The target is a DNA transformation protein from Betaproteobacteria.

Target sequence: MTRQDHNFADYCCELLAPTVGACRWRRMFGGYGISTGGLTFALVIDELLYLKTDAQSEAAWREAGCSPFTYASRGRQVKLNYHSAPPEAMESSAAMAAWARLALDCALRVQAARSRPRLPREDDMGGRKAREAGQGPGKRIRRAGPPGG

Starting binder sequence: QFKLDPSESKKEKIETLNAKIEFIDAILDKLYKSGDPKDKPLIQELESRKRYYEYLLNEVKNQ

In silico complex, binder last:
């Protein structure tokens, strides 16, 4: 008898791995953490996949209608920087790819910030505008679907 | 009470502890930014749990 079946976590790893590389899950409170190369970028809780987000990326999840993960303890609730994966992303690795990349990039930014002594991000490095994502000031309200990739 | 799985390798134990510490830090970062005094008991408990995981992490790394 299995109280917590890891088949869904295995499936999530299969969806994510083509984009981020080999994934491992490990048991966490109430679910699983998913990592690649020791870097955690996703959670599986109650058979829902949550992907890591930050200020640069979370607007894409909100525009897609995804909810933040809420940790609850001692009568308090805390919204963490993880959002549920859109239902369409769960259908194939191709549909997951853009979302998985956003989550991995977020995890890498967090890791890089821990490794740097205190330098600014890179506004001093020649002004290369990172056109890859979220660089513009405004919001792209007309965009409702997942990032195209 | 969390206990390390004795069947895990040293590397696996380290990864497990790092993941738990990172998860606690994600919660603490939000609580610190909020600054709500009602969160103080939760903050204190999470900080205590983090110190225990850090102690275990140091013990495992020195095996």
């Amino acid at each position: 008898m299995t109280r917590q079946d890891h088949n869904f976590a295995d499936y999530c790893c299969e969806l994510l791995a083509p984009t981020v590389g080999a994934c491992r899950w490990r048991r966490m409170f109430g679910g699983y953490g998913i990592s690649t190369g020791g870097l955690t970028f996703a959670l599986v809780i109650d058979e829902l996949l949550y992907l890591k987000t930050d200020a640069q990326s979370e607007a894409a999840w909100r525009e897609a209608g995804c909810s933040p993960f809420t940790y609850a303890s001692r009568g308090r609730q805390v919204k963490l920087n993880y959002h549920s994966a859109p239902p369409e992303a769960m259908e194939s690795s191709a549909a997951m790819a853009a979302w998985a990349r956003l989550a991995l990039d977020c995890a890498l930014r967090v890791q890089a910030a821990r490794s740097r002594p205190r330098l600014p991000r890179e506004d001093d490095m020649g002004g290369r505008k990172a056109r890859e994502a979220g660089q513009g000031p405004g919001k792209r309200i007309r965009r409702a679907g997942p990032p195209g990739g | 009470q969390f206990k390390l799985d004795p069947s895990e390798s040293k590397k696996e134990k380290i990864e497990t502890l790092n993941a738990k510490i990172e998860f606690i830090d994600a919660i603490l970062d939000k609580l610190y930014k909020s600054g709500d005094p009602k969160d103080k008991p939760l903050i204190q408990e999470l900080e205590s749990r983090k110190r225990y995981y850090e102690y275990l992490l140091n013990e495992v790394k020195n095996q």

All structures and binding effects described here are computed predictions, not measurements.

## Step 1: Thr16 and Pro41

What happens with glutamine in place of the binder's Thr16 and tryptophan in place of Pro41?

Predicted affinity falls sharply, so the starting design remains the incumbent, the best so far and the base for each step. Thr16 hydrogen-bonds to target Arg26, while Pro41 has no lasting contact. The variant cannot be placed reliably on the target, and either swap could be responsible.

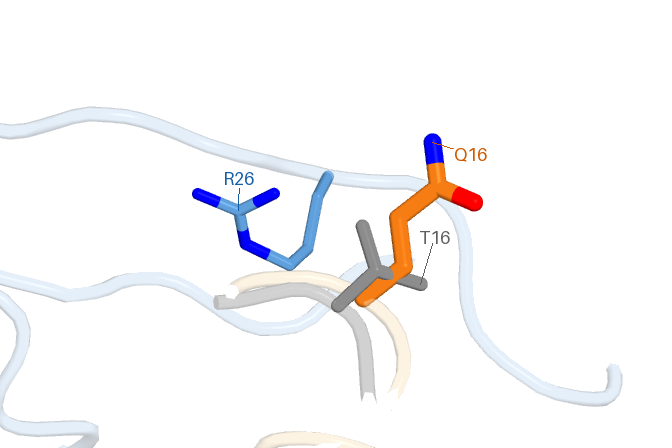
Glutamine (orange) in place of Thr16 (gray), overlaid on the incumbent's pose beside target Arg26 (blue). The close-ups each come from a single predicted structure, whose polar contacts are dashed; only those that persist from model to model count as bonds in the text.

## Step 2: Phe23 and Arg49

How does the binder fare with tyrosine in place of Phe23 and glutamine in place of Arg49?

It ranks worse and is set aside. Phe23 nestles among target Met28, Phe69, Tyr71 and Leu80, whereas Arg49 only grazes target Phe29. That greasy patch may resist burying a hydroxyl, but with paired swaps and no dependable model, the cause is uncertain.

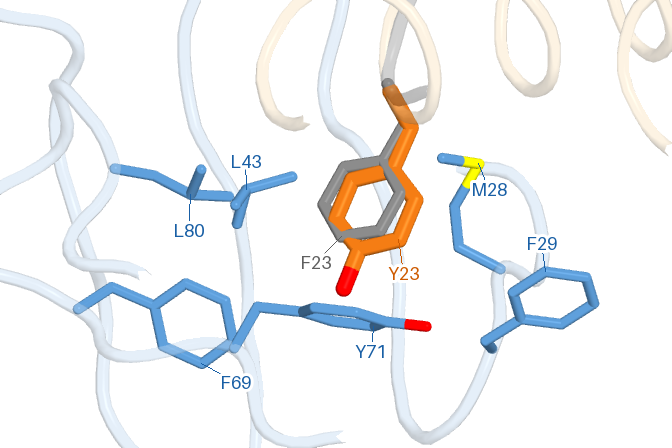
Tyrosine in place of Phe23, overlaid among target Met28, Phe69, Tyr71 and Leu80.

## Step 3: Ala19 and Leu31

What follows from serine in place of the binder's Ala19 and lysine in place of Leu31?

Computed binding goes down steeply, and the incumbent stays. Ala19 rests against target Met28, and Leu31 against target Val78. Both swaps bring polar groups to nonpolar contacts, a plausible penalty, though the new complex is too uncertain to show it.

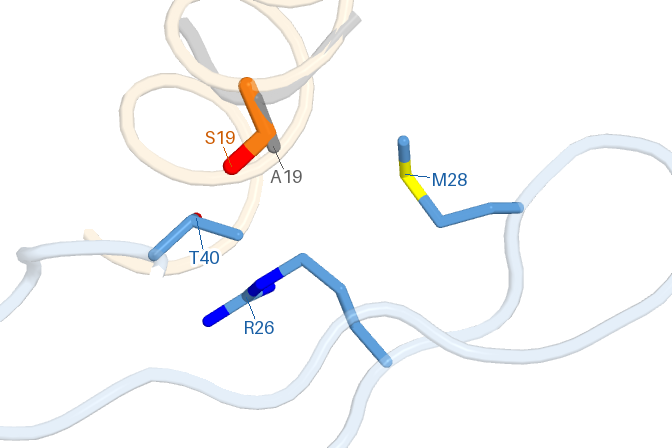
Serine in place of Ala19, overlaid near target Arg26, Met28 and Thr40.

## Step 4: Ala19 and Leu31 again

What about leucine in place of the binder's Ala19 and methionine in place of Leu31?

Predicted affinity is lower, and neither swap is kept. Both side chains remain nonpolar, yet no reliable bound arrangement emerges. Hydrophobicity alone seems insufficient: shape may matter against target Met28, Val78 or both.

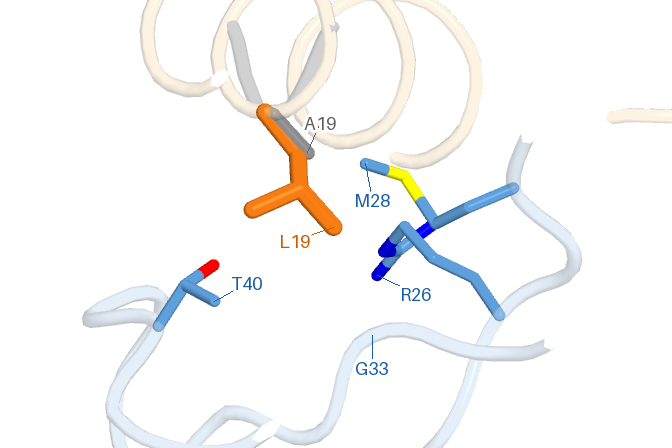
Leucine in place of Ala19, overlaid near target Arg26, Met28, Gly33 and Thr40.

## Step 5: Glu22

What does arginine in place of the binder's Glu22 do?

This single swap is predicted to impair binding severely and is dropped. Glu22 forms a salt bridge with target Lys52. Reversing the charge probably turns attraction into repulsion, although the variant's position on the target is unresolved.

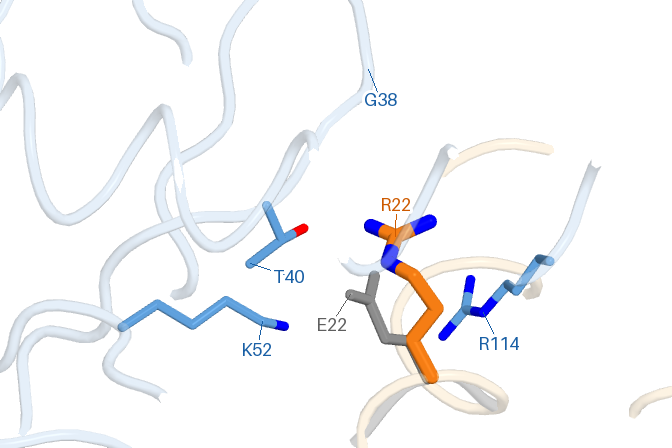
Arginine in place of Glu22, overlaid near target Thr40, Lys52 and Arg114.

## Step 6: Leu31 and Asp39

How does the binder respond to histidine in place of Leu31 and tryptophan in place of Asp39?

It ranks far worse, leaving the incumbent standing. Leu31 covers target Val78, and Asp39 pairs with the charge of target Arg76. Histidine is more polar than leucine and tryptophan cannot form a salt bridge, so both contacts may suffer. No trustworthy model separates the effects.

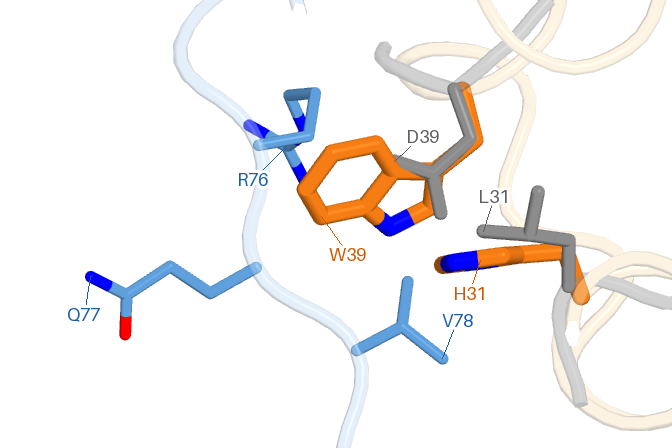
Histidine in place of Leu31 and tryptophan in place of Asp39, overlaid near target Arg76, Gln77 and Val78.

## Step 7: Lys20

What comes of asparagine in place of the binder's Lys20?

Predicted affinity rises, and this variant becomes the incumbent. Lysine only brushes target Phe29. Asparagine hydrogen-bonds to the backbone of target Arg27 and Phe29 and lies against Met28. Its short amide can both donate and accept hydrogen bonds, which probably suits the exposed backbone at the end of this strand.

The binder also shifts. Its Glu45 now leans on target Arg74 and its Arg49 on target Phe29, while its Thr16 loses the hydrogen bond to target Arg26 and its Phe23 leaves target Tyr71.

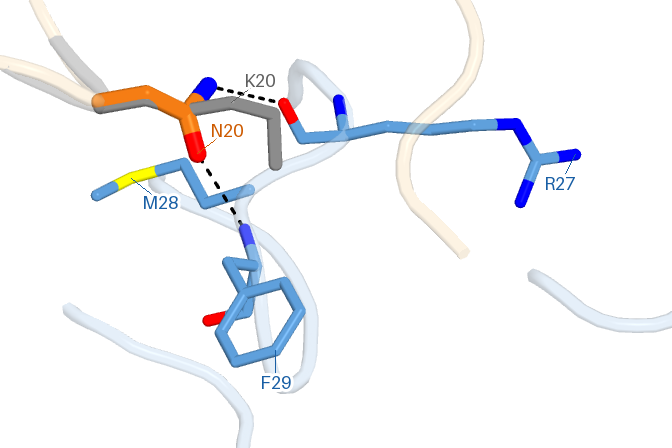
Asparagine in place of Lys20, with target Arg27, Met28 and Phe29.

## Step 8: Glu22 and Pro41

What is the effect of aspartate in place of the binder's Glu22 and alanine in place of Pro41?

Computed binding is about the same, so the incumbent stays. Glu22 by now only skims target Arg114, and aspartate keeps the charge without a steady partner. Proline and alanine both graze target Arg74. Little seems at stake, even with binder Leu42 gaining contact with target Arg76.

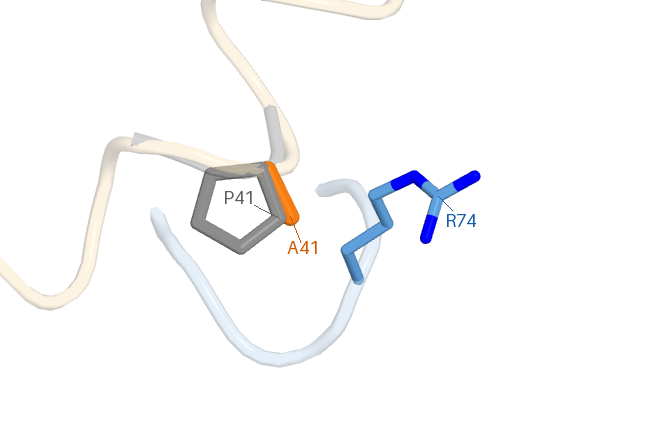
Alanine in place of Pro41, beside target Arg74.

## Step 9: Ser7

How does asparagine in place of the binder's Ser7 compare?

Predicted affinity holds roughly level, and the swap is not adopted. Neither side chain engages the target consistently from this loop, which probably explains the indifference.

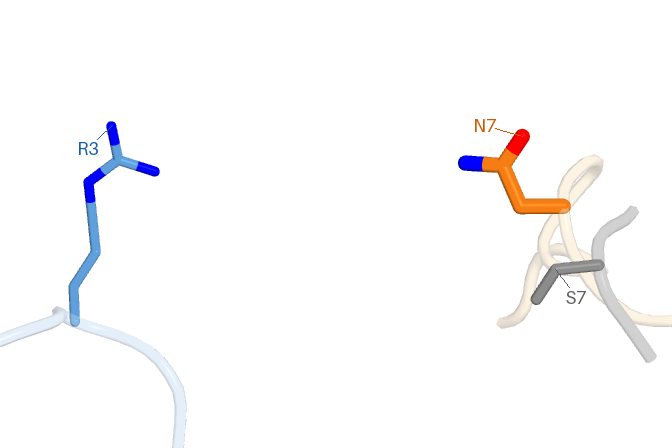
Asparagine in place of Ser7, with target Arg3.

## Step 10: Asn20 and Ala26

What happens with proline in place of the binder's Asn20 and glycine in place of Ala26?

Predicted affinity is much lower, and both swaps are discarded. Proline gives up the hydrogen bonds to the target backbone and only brushes Met28 and Phe29. Glycine loses alanine's faint touch on target Leu80. Both residues also tend to destabilize helices, so the binder's first helix may suffer. In the shifted complex, binder Lys30 bonds to the backbone of target Lys79 and binder Leu42 meets target Arg76, evidently without compensating.

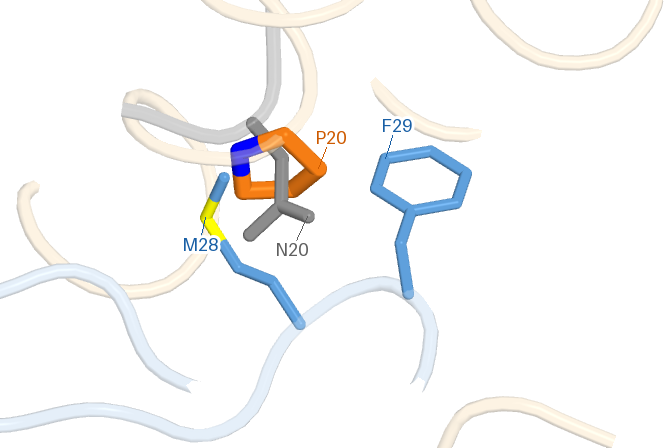
Proline in place of Asn20, beside target Met28 and Phe29.

## Step 11: Ile27 and Lys30

Where does the binder rank with phenylalanine in place of Ile27 and serine in place of Lys30?

It ranks far worse, and the incumbent holds. Ile27 fits against target Tyr71, Val78 and Leu80, whereas phenylalanine meets Phe29 and Leu80. Serine loses all that Lys30 provides: packing against target Val78 and Leu80, and a hydrogen bond to Asn81.

The binder moves, bringing its Leu42 onto target Tyr71 and its Leu46 onto target Phe29. However, its Asn20 loses the bond to the Phe29 backbone, and its Glu45 parts from target Arg74. The bulky ring, the shortened side chain or both may be responsible.

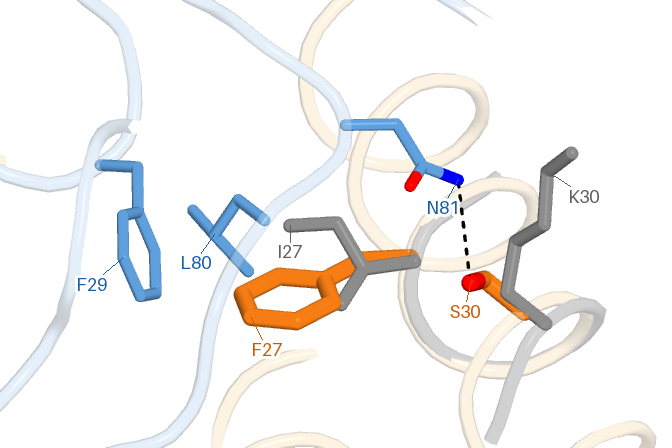
Phenylalanine in place of Ile27 and serine in place of Lys30, with target Phe29, Leu80 and Asn81.

## Step 12: Gln1 and Ala19

What follows from histidine in place of the binder's Gln1 and isoleucine in place of Ala19?

The pair is predicted to improve binding, and both swaps enter the incumbent. Isoleucine keeps alanine's contacts with target Arg26 and Met28 and also reaches Gly33. As the binder resettles, its Glu12 gains packing and a salt bridge with target Arg26, and its Glu22 hydrogen-bonds to target Thr40.

Position 1 has no stable contact either way, so isoleucine is the likelier contributor, though it is not tested alone. Its branching near the backbone may fill the space beside Gly33 better than leucine does, but step 4 also alters Leu31 and uses an earlier design.

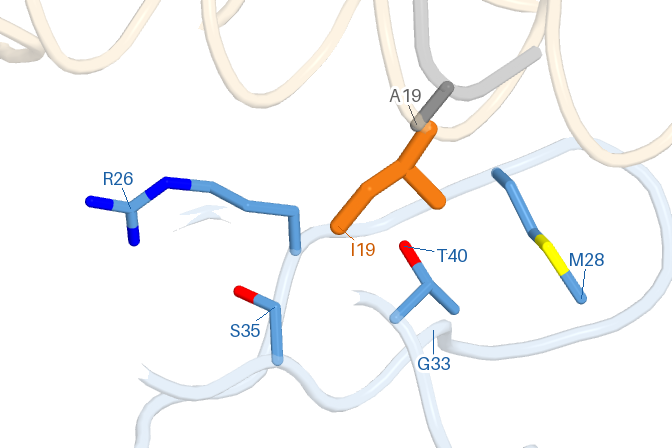
Isoleucine in place of Ala19, among target Arg26, Met28, Gly33, Ser35 and Thr40.

## Step 13: Ile27

What does proline in place of the binder's Ile27 do?

Computed binding goes down, so isoleucine stays. Proline still meets target Val78 and Leu80 but misses Tyr71, and it may strain the helix. The binder shifts, separating its Leu42 from target Arg74 and its Tyr53 from target Phe29. Added contacts with target Thr40, Ser73 and the Lys79 backbone apparently do not repay those losses.

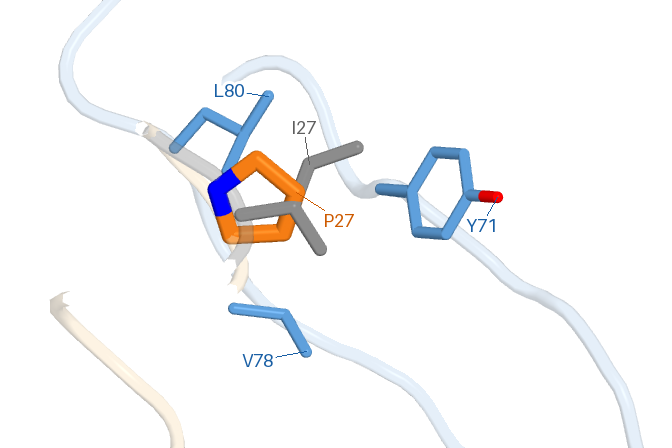
Proline in place of Ile27, with target Tyr71, Val78 and Leu80.

## Step 14: Phe2

How does the binder fare with methionine in place of Phe2?

It ranks about the same, and the incumbent is retained. From its loop, Phe2 only grazes target Arg27, and methionine finds no lasting partner. Although the binder shifts, this position appears to contribute little.

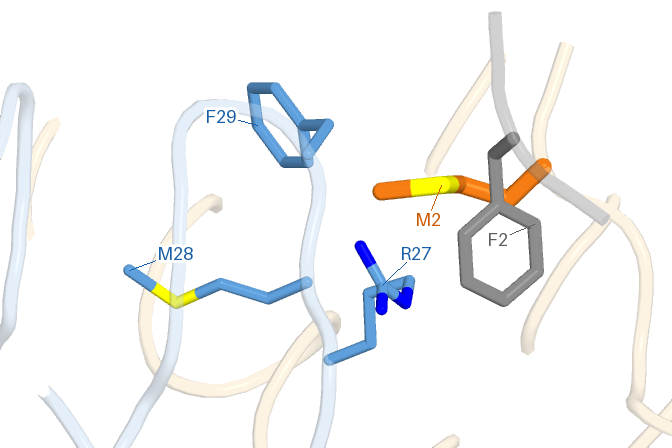
Methionine in place of Phe2, with target Arg27, Met28 and Phe29.

## Step 15: Glu45

What comes of aspartate in place of the binder's Glu45?

Predicted affinity is essentially unchanged, and glutamate stays. From the second helix, either acid lies against target Arg74 and forms a salt bridge with it. A shift of the binder and arginine's flexibility probably accommodate the shorter side chain.

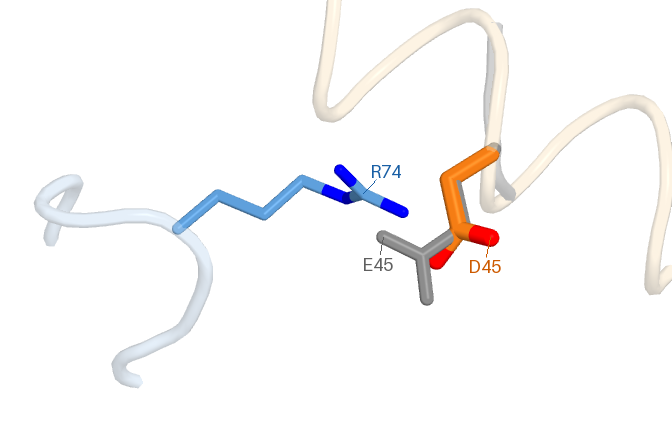
Aspartate in place of Glu45, beside target Arg74.

## Step 16: Glu8 and Ile27

What happens with tyrosine in place of the binder's Glu8 and tyrosine in place of Ile27?

Predicted affinity falls a long way, and neither swap is kept. Glu8, in a loop, merely skims target Arg26, whereas Ile27 sits against target Tyr71, Val78 and Leu80. A large ring may crowd that site, consistent with step 11, but neither step isolates it and this variant yields no credible complex.

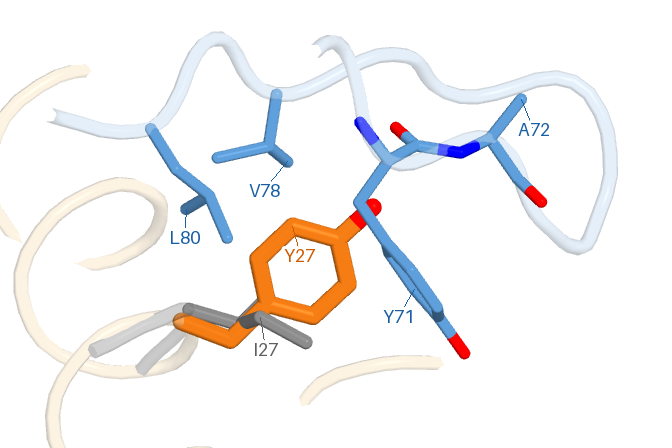
Tyrosine in place of Ile27, overlaid near target Tyr71, Ala72, Val78 and Leu80.

## What the target wants

The best design comes from step 12 and ranks far better than the start, with a confidently predicted interface. It carries histidine in place of Gln1, isoleucine in place of Ala19 and asparagine in place of Lys20.

Final binder sequence: HFKLDPSESKKEKIETLNINIEFIDAILDKLYKSGDPKDKPLIQELESRKRYYEYLLNEVKNQ

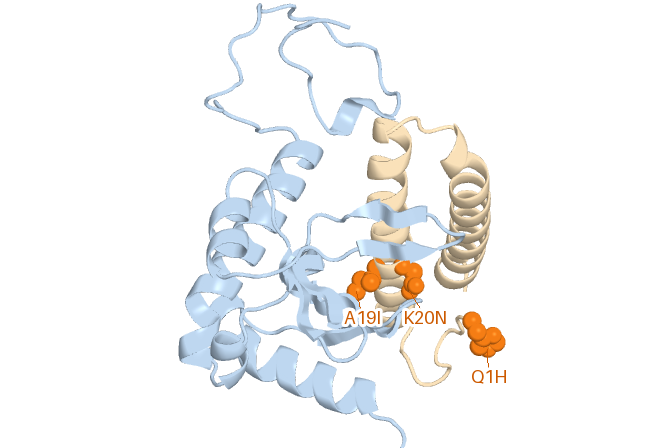
The final complex, with the target pale blue, the binder pale orange and side chains that differ from the start as orange spheres.

The predictions favor a well-fitted nonpolar face on the binder's first helix. Ile19 covers target Met28 and Gly33, while Phe23 sits among target Met28, Phe29, Leu43, Phe69 and Leu80. Binder Ile27, Leu31 and the long chain of Lys30 share the patch formed by target Tyr71, Val78 and Leu80. The clearest single gain is a short amide at binder position 20, bonding to the backbone of target Arg27 and Phe29.

Around this core, the models favor acids facing the target's arginines: binder Glu12 and Glu15 at Arg26, Glu15 also at Arg24, Asp36 and Asp39 at Arg76, and either acid at position 45 for Arg74.

The predictions argue directly against arginine at binder position 22 and proline at 27. Paired swaps also caution against aromatic rings at 27, serine or leucine at 19, tyrosine at 23, polar residues at 31, losing Lys30 or Asp39, and other helix breakers in the first helix. The swaps tried at loop positions 2 and 7 leave computed binding about where it is.